The target was an MPN domain-containing protein from Bacillales.

Target sequence: MLHHCIVQLPYEACGLLSGKDWRATTLWTMDNVEKSPISFAMDTKQIEAVFGEMKKKGEELIGIYHSHPTAPPYPSHLDIAYAAYPDAAYIIVSLSGKSPEIGCFRIQNRQVTVWPWQTVIT

Starting nanobody, numbered sequentially along the chain: EVQLVESGGGVVQPGGSLRLSCAASGFSLSDFYMAWYRQAAGIERELIASIDTGGNTYYVDSVKGRFTISRDNSENTMYLQMNSLRAEDTGLYYCARLTIGGPRADYWGQGTLVTVSS

Co-folded model of the target and the binder:
């Protein structure tokens, strides 16, 4: 996850996490079709293919991550407005500081709840 | 193959009602952020209603209280119930599959025409 976010600079990186019982075991790096340092979007054909692979592995969507190259590790107003996966953890990797900072959130009905960081790729 | 097929458009008098349908094939509607867009003549397509994967809905102010988006996962079909129709509701209505992240539609139906005229 962190490596992907760093190599995509200056653009936002994005991806998906899948697993079972709120334990992320598979990382899916995704293309940011916006190619932008301040926004991201994932192509739905790529999402569909990855969801199919998750089902083949017996895994479910656990998290959606993206990076903030120059912003704090908190969802932007656009991130909040466009969040459409209320059952997934939203993970934000900020690269604006001395070292990477990670926030983990649940977003439902445009309300942000801080979520204890529990997703690990083993 | 992903397909979105809209139906239910037609000519209606002001104050009337229509129910639009969007039949999806090649994917499960419940896995994606879905929306209805409207295009009036000379205007860009605008998102008017959306439904997230948890069933939460959003409406622009111009249709709020008059339009209702819904889906039937067993039929893999999304609906737009349009009540109290006005002349400014005239246009092509599209269903769309939306990205994760910024609100981009990357799959569209062919559109169904709604004409509101006296």
């Amino acid at each position: 996850m962190l490596h992907h976010c760093i190599v995509q600079l200056p653009y936002e990186a994005c991806g998906l996490l899948s697993g079972k019982d709120w334990r992320a075991t598979t990382l899916w790096t995704m293309d940011n079709v916006e190619k932008s340092p301040i926004s991201f979007a994932m192509d739905t054909k790529q999402i569909e293919a990855v969801f199919g692979e998750m089902k083949k592995k017996g895994e479910e969507l656990i998290g959606i991550y993206h990076s903030h190259p120059t912003a704090p590790p908190y969802p932007s107003h656009l991130d909040i407005a466009y969040a459409a996966y209320p059952d997934a953890a939203y993970i934000i990797v900020s690269l604006s500081g001395k070292s990477p900072e990670i926030g983990c959130f649940r977003i439902q009905n445009r309300q942000v709840t801080v979520w204890p960081w529990q997703t690990v790729i083993t | 193959e992903v397909q979105l097929v809209e139906s239910g458009g037609g000519v209606v008098q002001p104050g009337g009602s229509l129910r639009l349908s969007c039949a999806a094939s090649g994917f499960s509607l419940s896995d994606f952020y879905m929306a209805w867009y409207r295009q009036a003549a000379g205007i860009e397509r605008e998102l008017i209603a959306s439904i997230d994967t948890g069933g939460n809905t959003y409406y622009v102010d111009s249709v709020k209280g008059r339009f209702t988006i819904s889906r039937d996962n067993s039929e893999n079909t999304m609906y737009l119930q349009m009540n109290s129709l006005r002349a400014e509701d005239t246009g092509l209505y599209y269903c769309a599959r939306l990205t994760i992240g910024g609100p981009r539609a990357d799959y569209w139906g062919q559109g169904t025409l709604v004409t509101v005229s006296s």

All structures and effects on binding described here were computed rather than measured.

## Design 1: T99G

The swap T99G, in the binder's CDR3, was disfavored by the calculation. Thr99 had rested against target Met42, whereas glycine only grazed Met42, Thr44 and Ile47. Binder Arg104 gained contacts with target Val33 and Ala41, but binder Phe32 and Arg97 lost theirs with target Thr44. Removing the side chain may have loosened the loop.

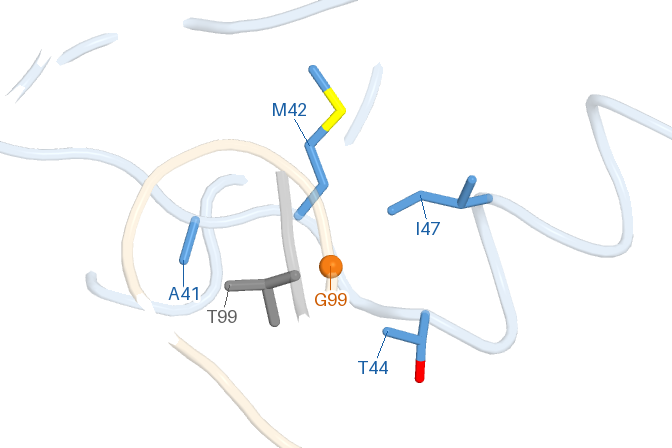
T99G near target Ala41, Met42, Thr44 and Ile47, with the old residue gray, the new one orange and the target's residues blue. Each close-up shows one of several predicted models, with close polar atoms joined by dashes; the text counts only contacts that most of the models share.

## Design 2: D52W

Computed binding went down sharply with D52W in CDR2. Asp52 had lain against target Ala84 and Pro86, but tryptophan met target Phe51 in a shifted pose that also rearranged the CDR1 contacts. The large indole probably could not fit where aspartate had been.

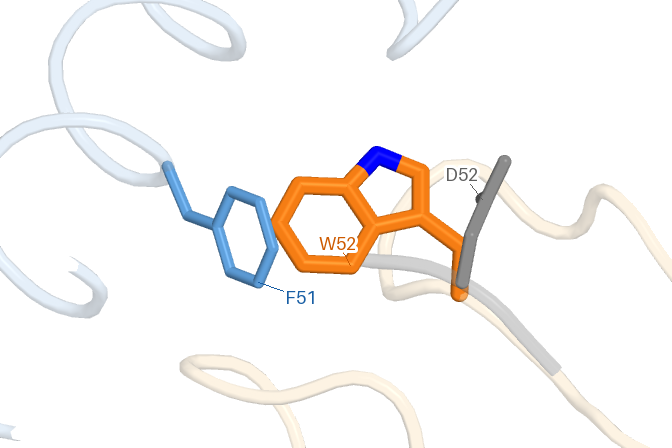
D52W beside target Phe51, with the old binder laid onto the new pose.

## Design 3: R97N

The predicted effect of R97N, in CDR3, was positive. Asparagine kept a hydrogen bond to target Thr44 but gave up arginine's packing there and its salt bridge to target Glu48. Binder Tyr107 now lay against Thr44, and binder Thr99 exchanged packing against target Met42 for a hydrogen bond to its backbone. The shorter side chain may have let its neighbors settle better. This became the best design so far, and R97N was carried forward.

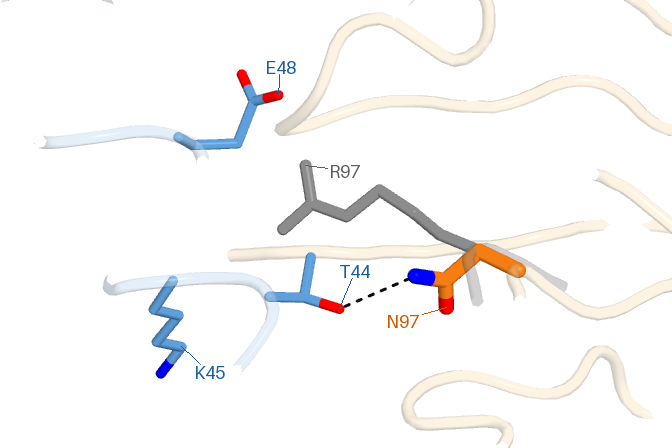
R97N with target Thr44, Lys45 and Glu48.

## Design 4: T99F

Added to the R97N design, T99F was strongly disfavored by the calculation. Phenylalanine spread across target Val33, Ala41 and Asp43 but lacked threonine's hydrogen bond to the Met42 backbone. Binder Ile100 also lost target Ile64, and binder Gly102 its backbone bond to target Phe40, suggesting that the ring displaced CDR3.

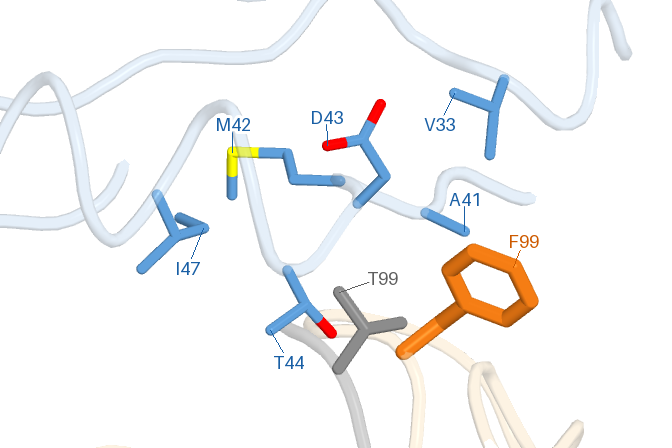
T99F among target Val33, Ala41, Met42 and Asp43.

## Design 5: T53Q

T53Q, in CDR2, left computed binding essentially unchanged. Glutamine lost threonine's side-chain hydrogen bond to target Ala84 but kept the bond between the two backbones and the contact with target Tyr85. The main chain may matter more than the side chain here. The swap was not kept.

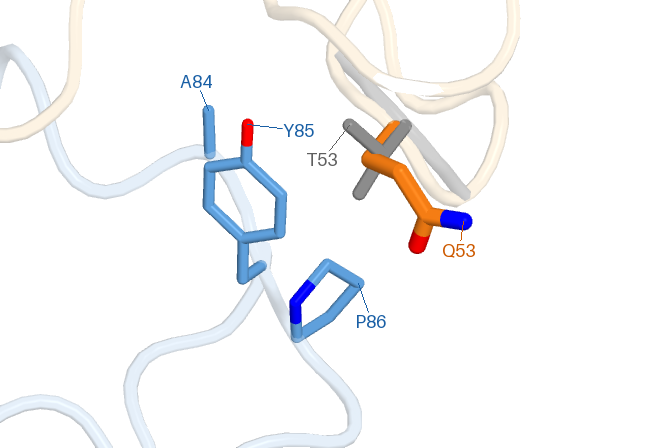
T53Q beside target Ala84, Tyr85 and Pro86.

## Design 6: Y33D

The CDR1 swap Y33D had a negative predicted effect. Tyr33 had touched both Tyr82 and Ala84 of the target, while aspartate reached only Ala84. A short, charged side chain was probably a poor substitute for a ring on this largely nonpolar patch.

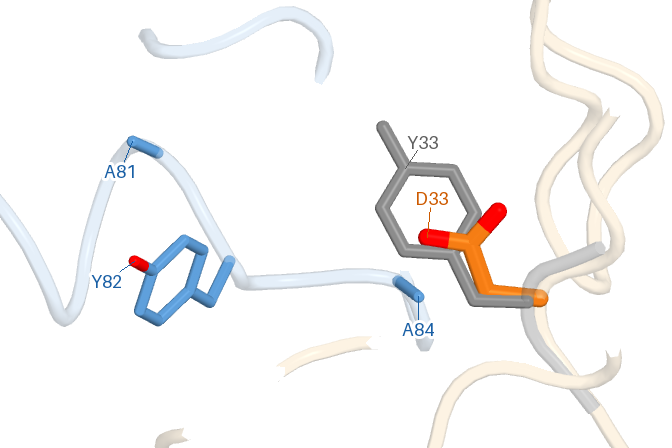
Y33D with target Ala81, Tyr82 and Ala84.

## Design 7: Y33I

With Y33I, computed binding went down steeply. Isoleucine likewise kept target Ala84 and lost Tyr82, so hydrophobicity alone seemed insufficient. The backbone hydrogen bond between binder Thr53 and target Ala84 also disappeared, which may account for the larger penalty.

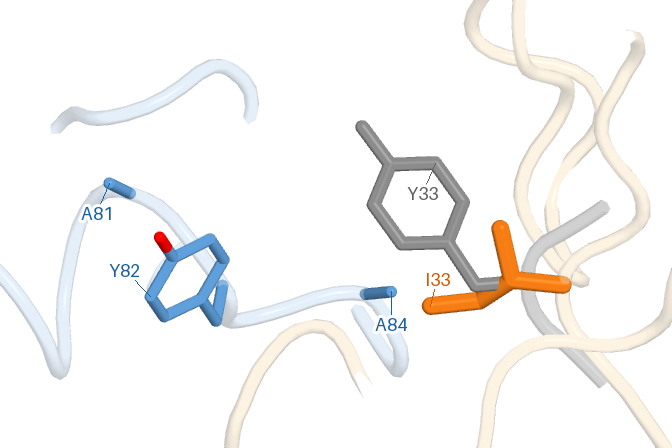
Y33I near target Ala81, Tyr82 and Ala84.

## Design 8: R104E

The calculation disfavored R104E in CDR3. Arginine had lain along target Val33 and Ala41, whereas glutamate made no lasting contact. Target Glu34 and Asp43 were nearby and may have repelled the new negative charge, adding to the cost of the lost packing.

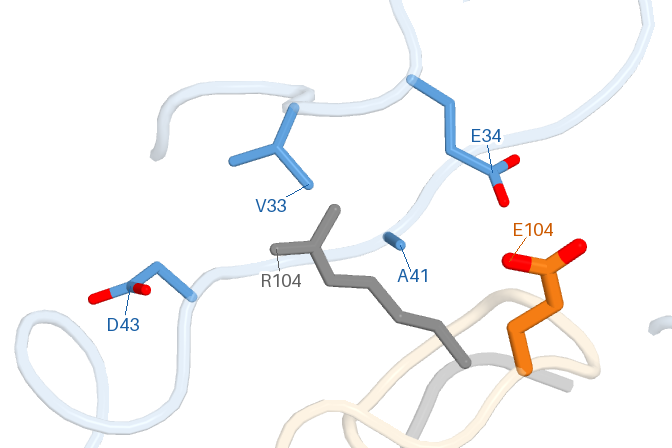
R104E with target Val33, Glu34, Ala41 and Asp43.

## Design 9: D31P

The predicted effect of D31P, in CDR1, was strongly negative. Proline preserved the contact with target Phe51 and the backbone hydrogen bond to target Tyr85, and it removed a like charge near target Glu48. The contacts therefore did not explain the result, although proline may have strained the loop.

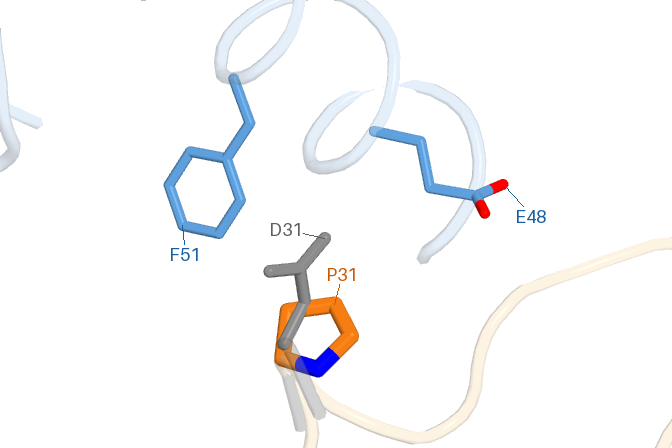
D31P beside target Glu48 and Phe51.

## Design 10: D31S

Computed binding went down with D31S. Serine also kept the contacts with target Phe51 and Tyr85, but neighboring binder Phe32 came away from target Glu48. Aspartate may have helped to position CDR1 despite its apparently awkward charge.

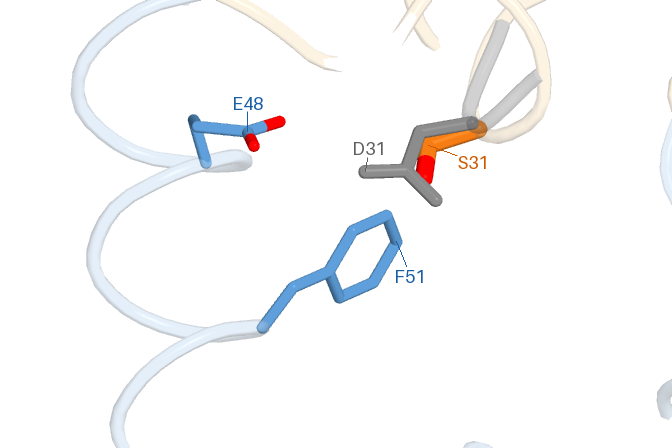
D31S near target Glu48 and Phe51.

## Design 11: D106Y

D106Y, in CDR3, was disfavored by the calculation. Aspartate had sat against target Thr44, hydrogen bonding to both its side chain and its backbone. Tyrosine instead touched target Val33 and Ala41 and bonded to Glu34. The hold on Thr44 was apparently worth more than these contacts and the relief of repulsion from target Asp43.

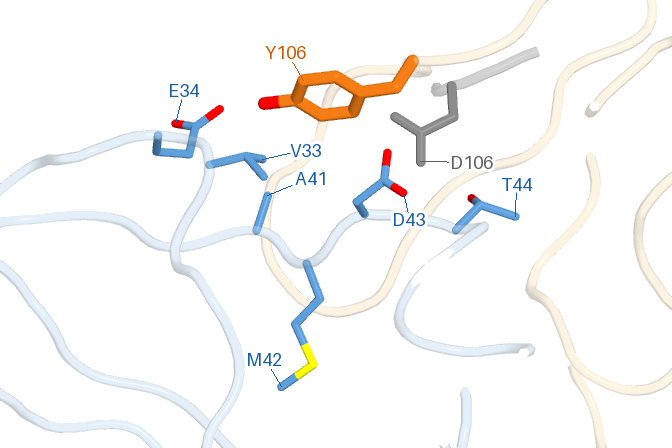
D106Y among target Val33, Glu34, Ala41, Asp43 and Thr44.

## Design 12: R104Y

For R104Y, the predicted effect was negative. Tyrosine kept target Ala41 and gained packing and a hydrogen bond with Glu34, but lost Val33. Arginine's reach and positive charge probably suited this acidic part of the target better.

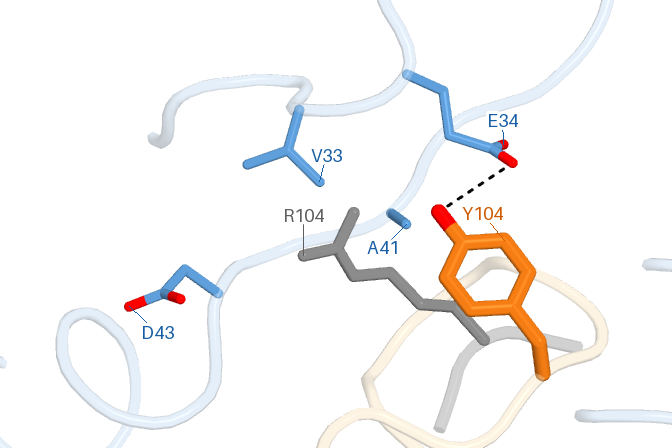
R104Y beside target Val33, Glu34, Ala41 and Asp43.

## Design 13: T99Y

T99Y sent computed binding down sharply. Like phenylalanine, tyrosine contacted target Val33, Ala41 and Asp43 and forfeited the hydrogen bond to Met42, while binder Ile100 again lost target Ile64. Both rings appeared to gain surface contact at their neighbor's expense.

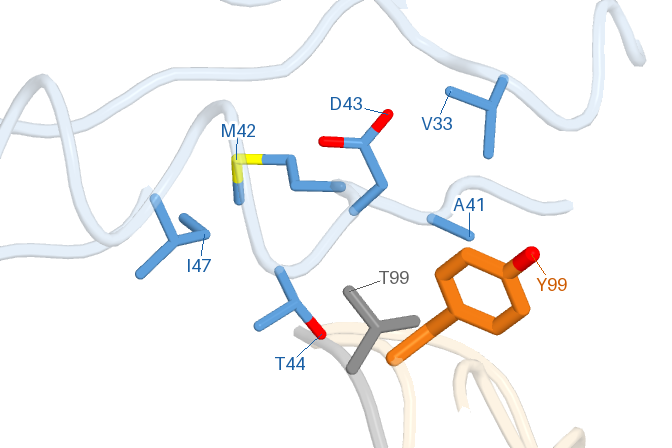
T99Y with target Val33, Ala41, Met42 and Asp43.

## Design 14: T99D

The calculation strongly disfavored T99D. No reliable pose emerged, so nothing could be compared with threonine's contacts at target Ala41 and Met42. Repulsion from nearby target Asp43 was one possible cause.

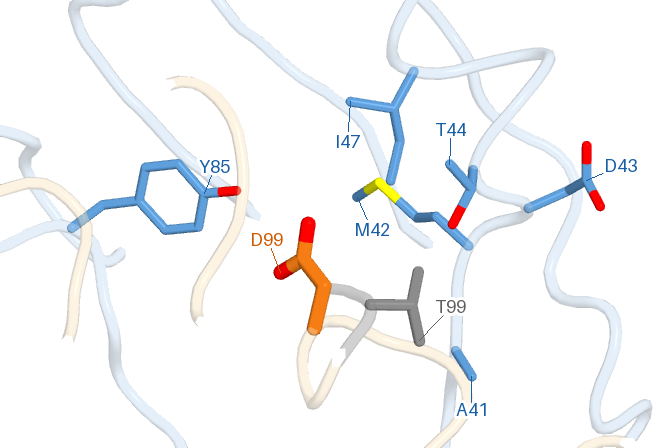
T99D laid onto the earlier design's pose, near target Ala41, Met42, Asp43 and Thr44.

## Design 15: Y33V

Y33V had a negative predicted effect. Valine retained target Ala84 but did not reach Tyr82. All three replacements of binder Tyr33 shared this loss, suggesting that the ring's value lay in spanning both residues.

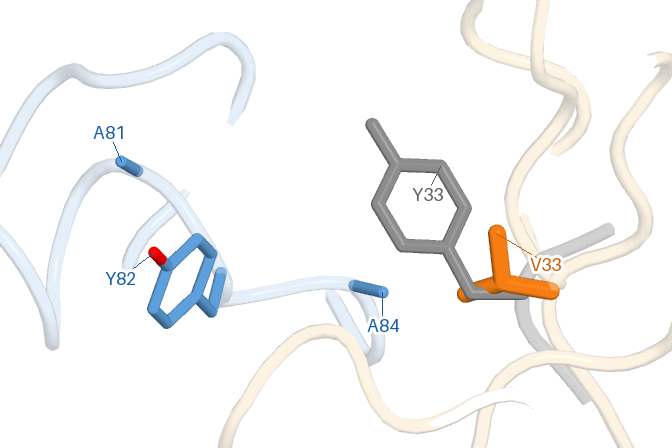
Y33V beside target Ala81, Tyr82 and Ala84.

## Design 16: R104M

With R104M, computed binding went down. Although long and flexible, methionine did not maintain arginine's contacts with target Val33 and Ala41 or find stable new ones. Together with the glutamate and tyrosine swaps, this pointed to a role for the positive charge.

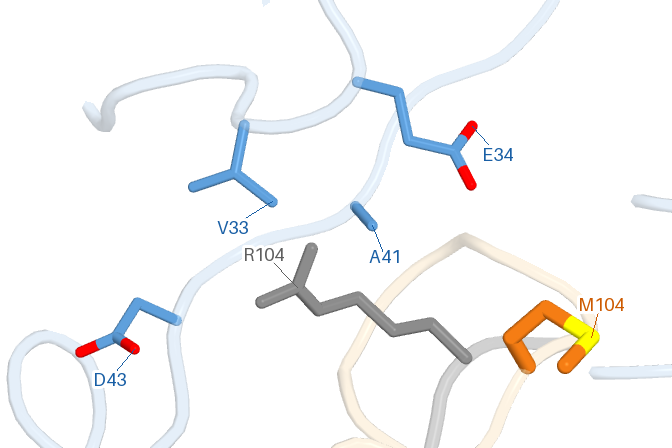
R104M near target Val33, Glu34, Ala41 and Asp43.

## Design 17: S28T

The CDR1 swap S28T was favored by the calculation. Serine had only brushed target Glu48, and threonine had no persistent contact with the target, so direct interactions did not explain the gain. The swap was kept alongside R97N.

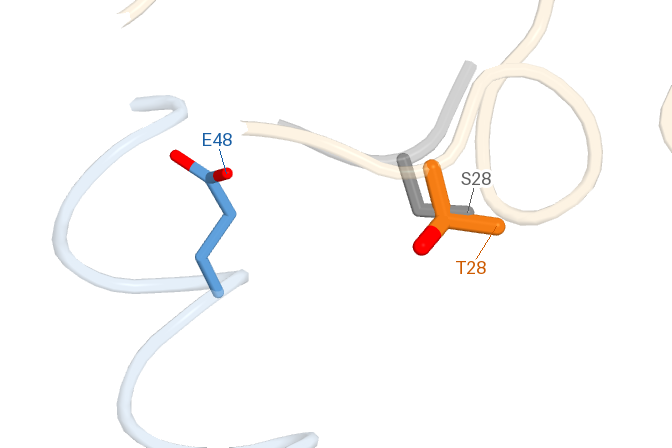
S28T with target Glu48.

## The resulting design and the target's preferences

The best design overall was S28T/R97N. The calculation strongly favored it over the starting nanobody, and its interface was predicted with confidence.

Final sequence: EVQLVESGGGVVQPGGSLRLSCAASGFTLSDFYMAWYRQAAGIERELIASIDTGGNTYYVDSVKGRFTISRDNSENTMYLQMNSLRAEDTGLYYCANLTIGGPRADYWGQGTLVTVSS

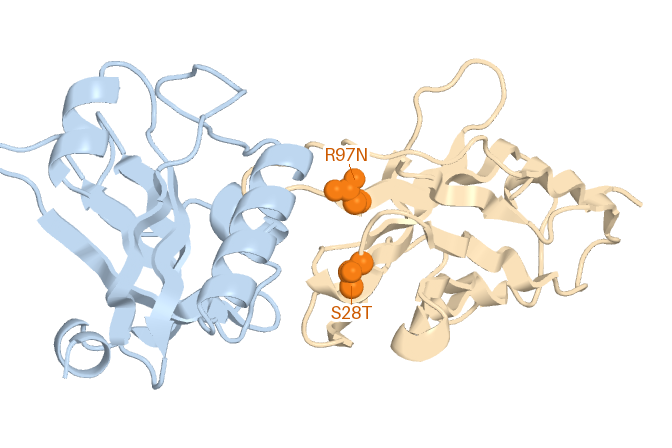
The whole final complex, with the target pale blue, the binder pale orange and the S28T/R97N side chains as orange spheres.

In the predicted complex, CDR3 carried much of the interface. Binder Ile100 and Gly102 paired with the backbone of target Met42 and Phe40, and the Ile100 side chain lay among target Met42, Ile47, Ile64 and Tyr85. In CDR1, Phe32 covered target Thr44, Ile47 and Glu48. These three binder positions were never varied, so their importance was inferred from structure alone.

Around this core, the predictions favored compact hydrogen-bonding side chains on the binder: Thr99 at target Met42, and Asn97 and Asp106 at target Thr44. They also favored an aromatic ring at binder position 33, spanning target Tyr82 and Ala84, and a long, positive side chain at binder position 104. Elsewhere in the binder, aspartate was preferred to the replacements tried at 31 and 52, position 53 tolerated glutamine, and threonine was preferred at 28 for no evident structural reason.

The predictions argued against glycine, aspartate or a ring at binder position 99, tryptophan at 52, proline or serine at 31, and smaller side chains at 33. New contacts or the removal of a like charge did not raise computed binding when they came at the cost of the hydrogen bonds to target Met42 or Thr44.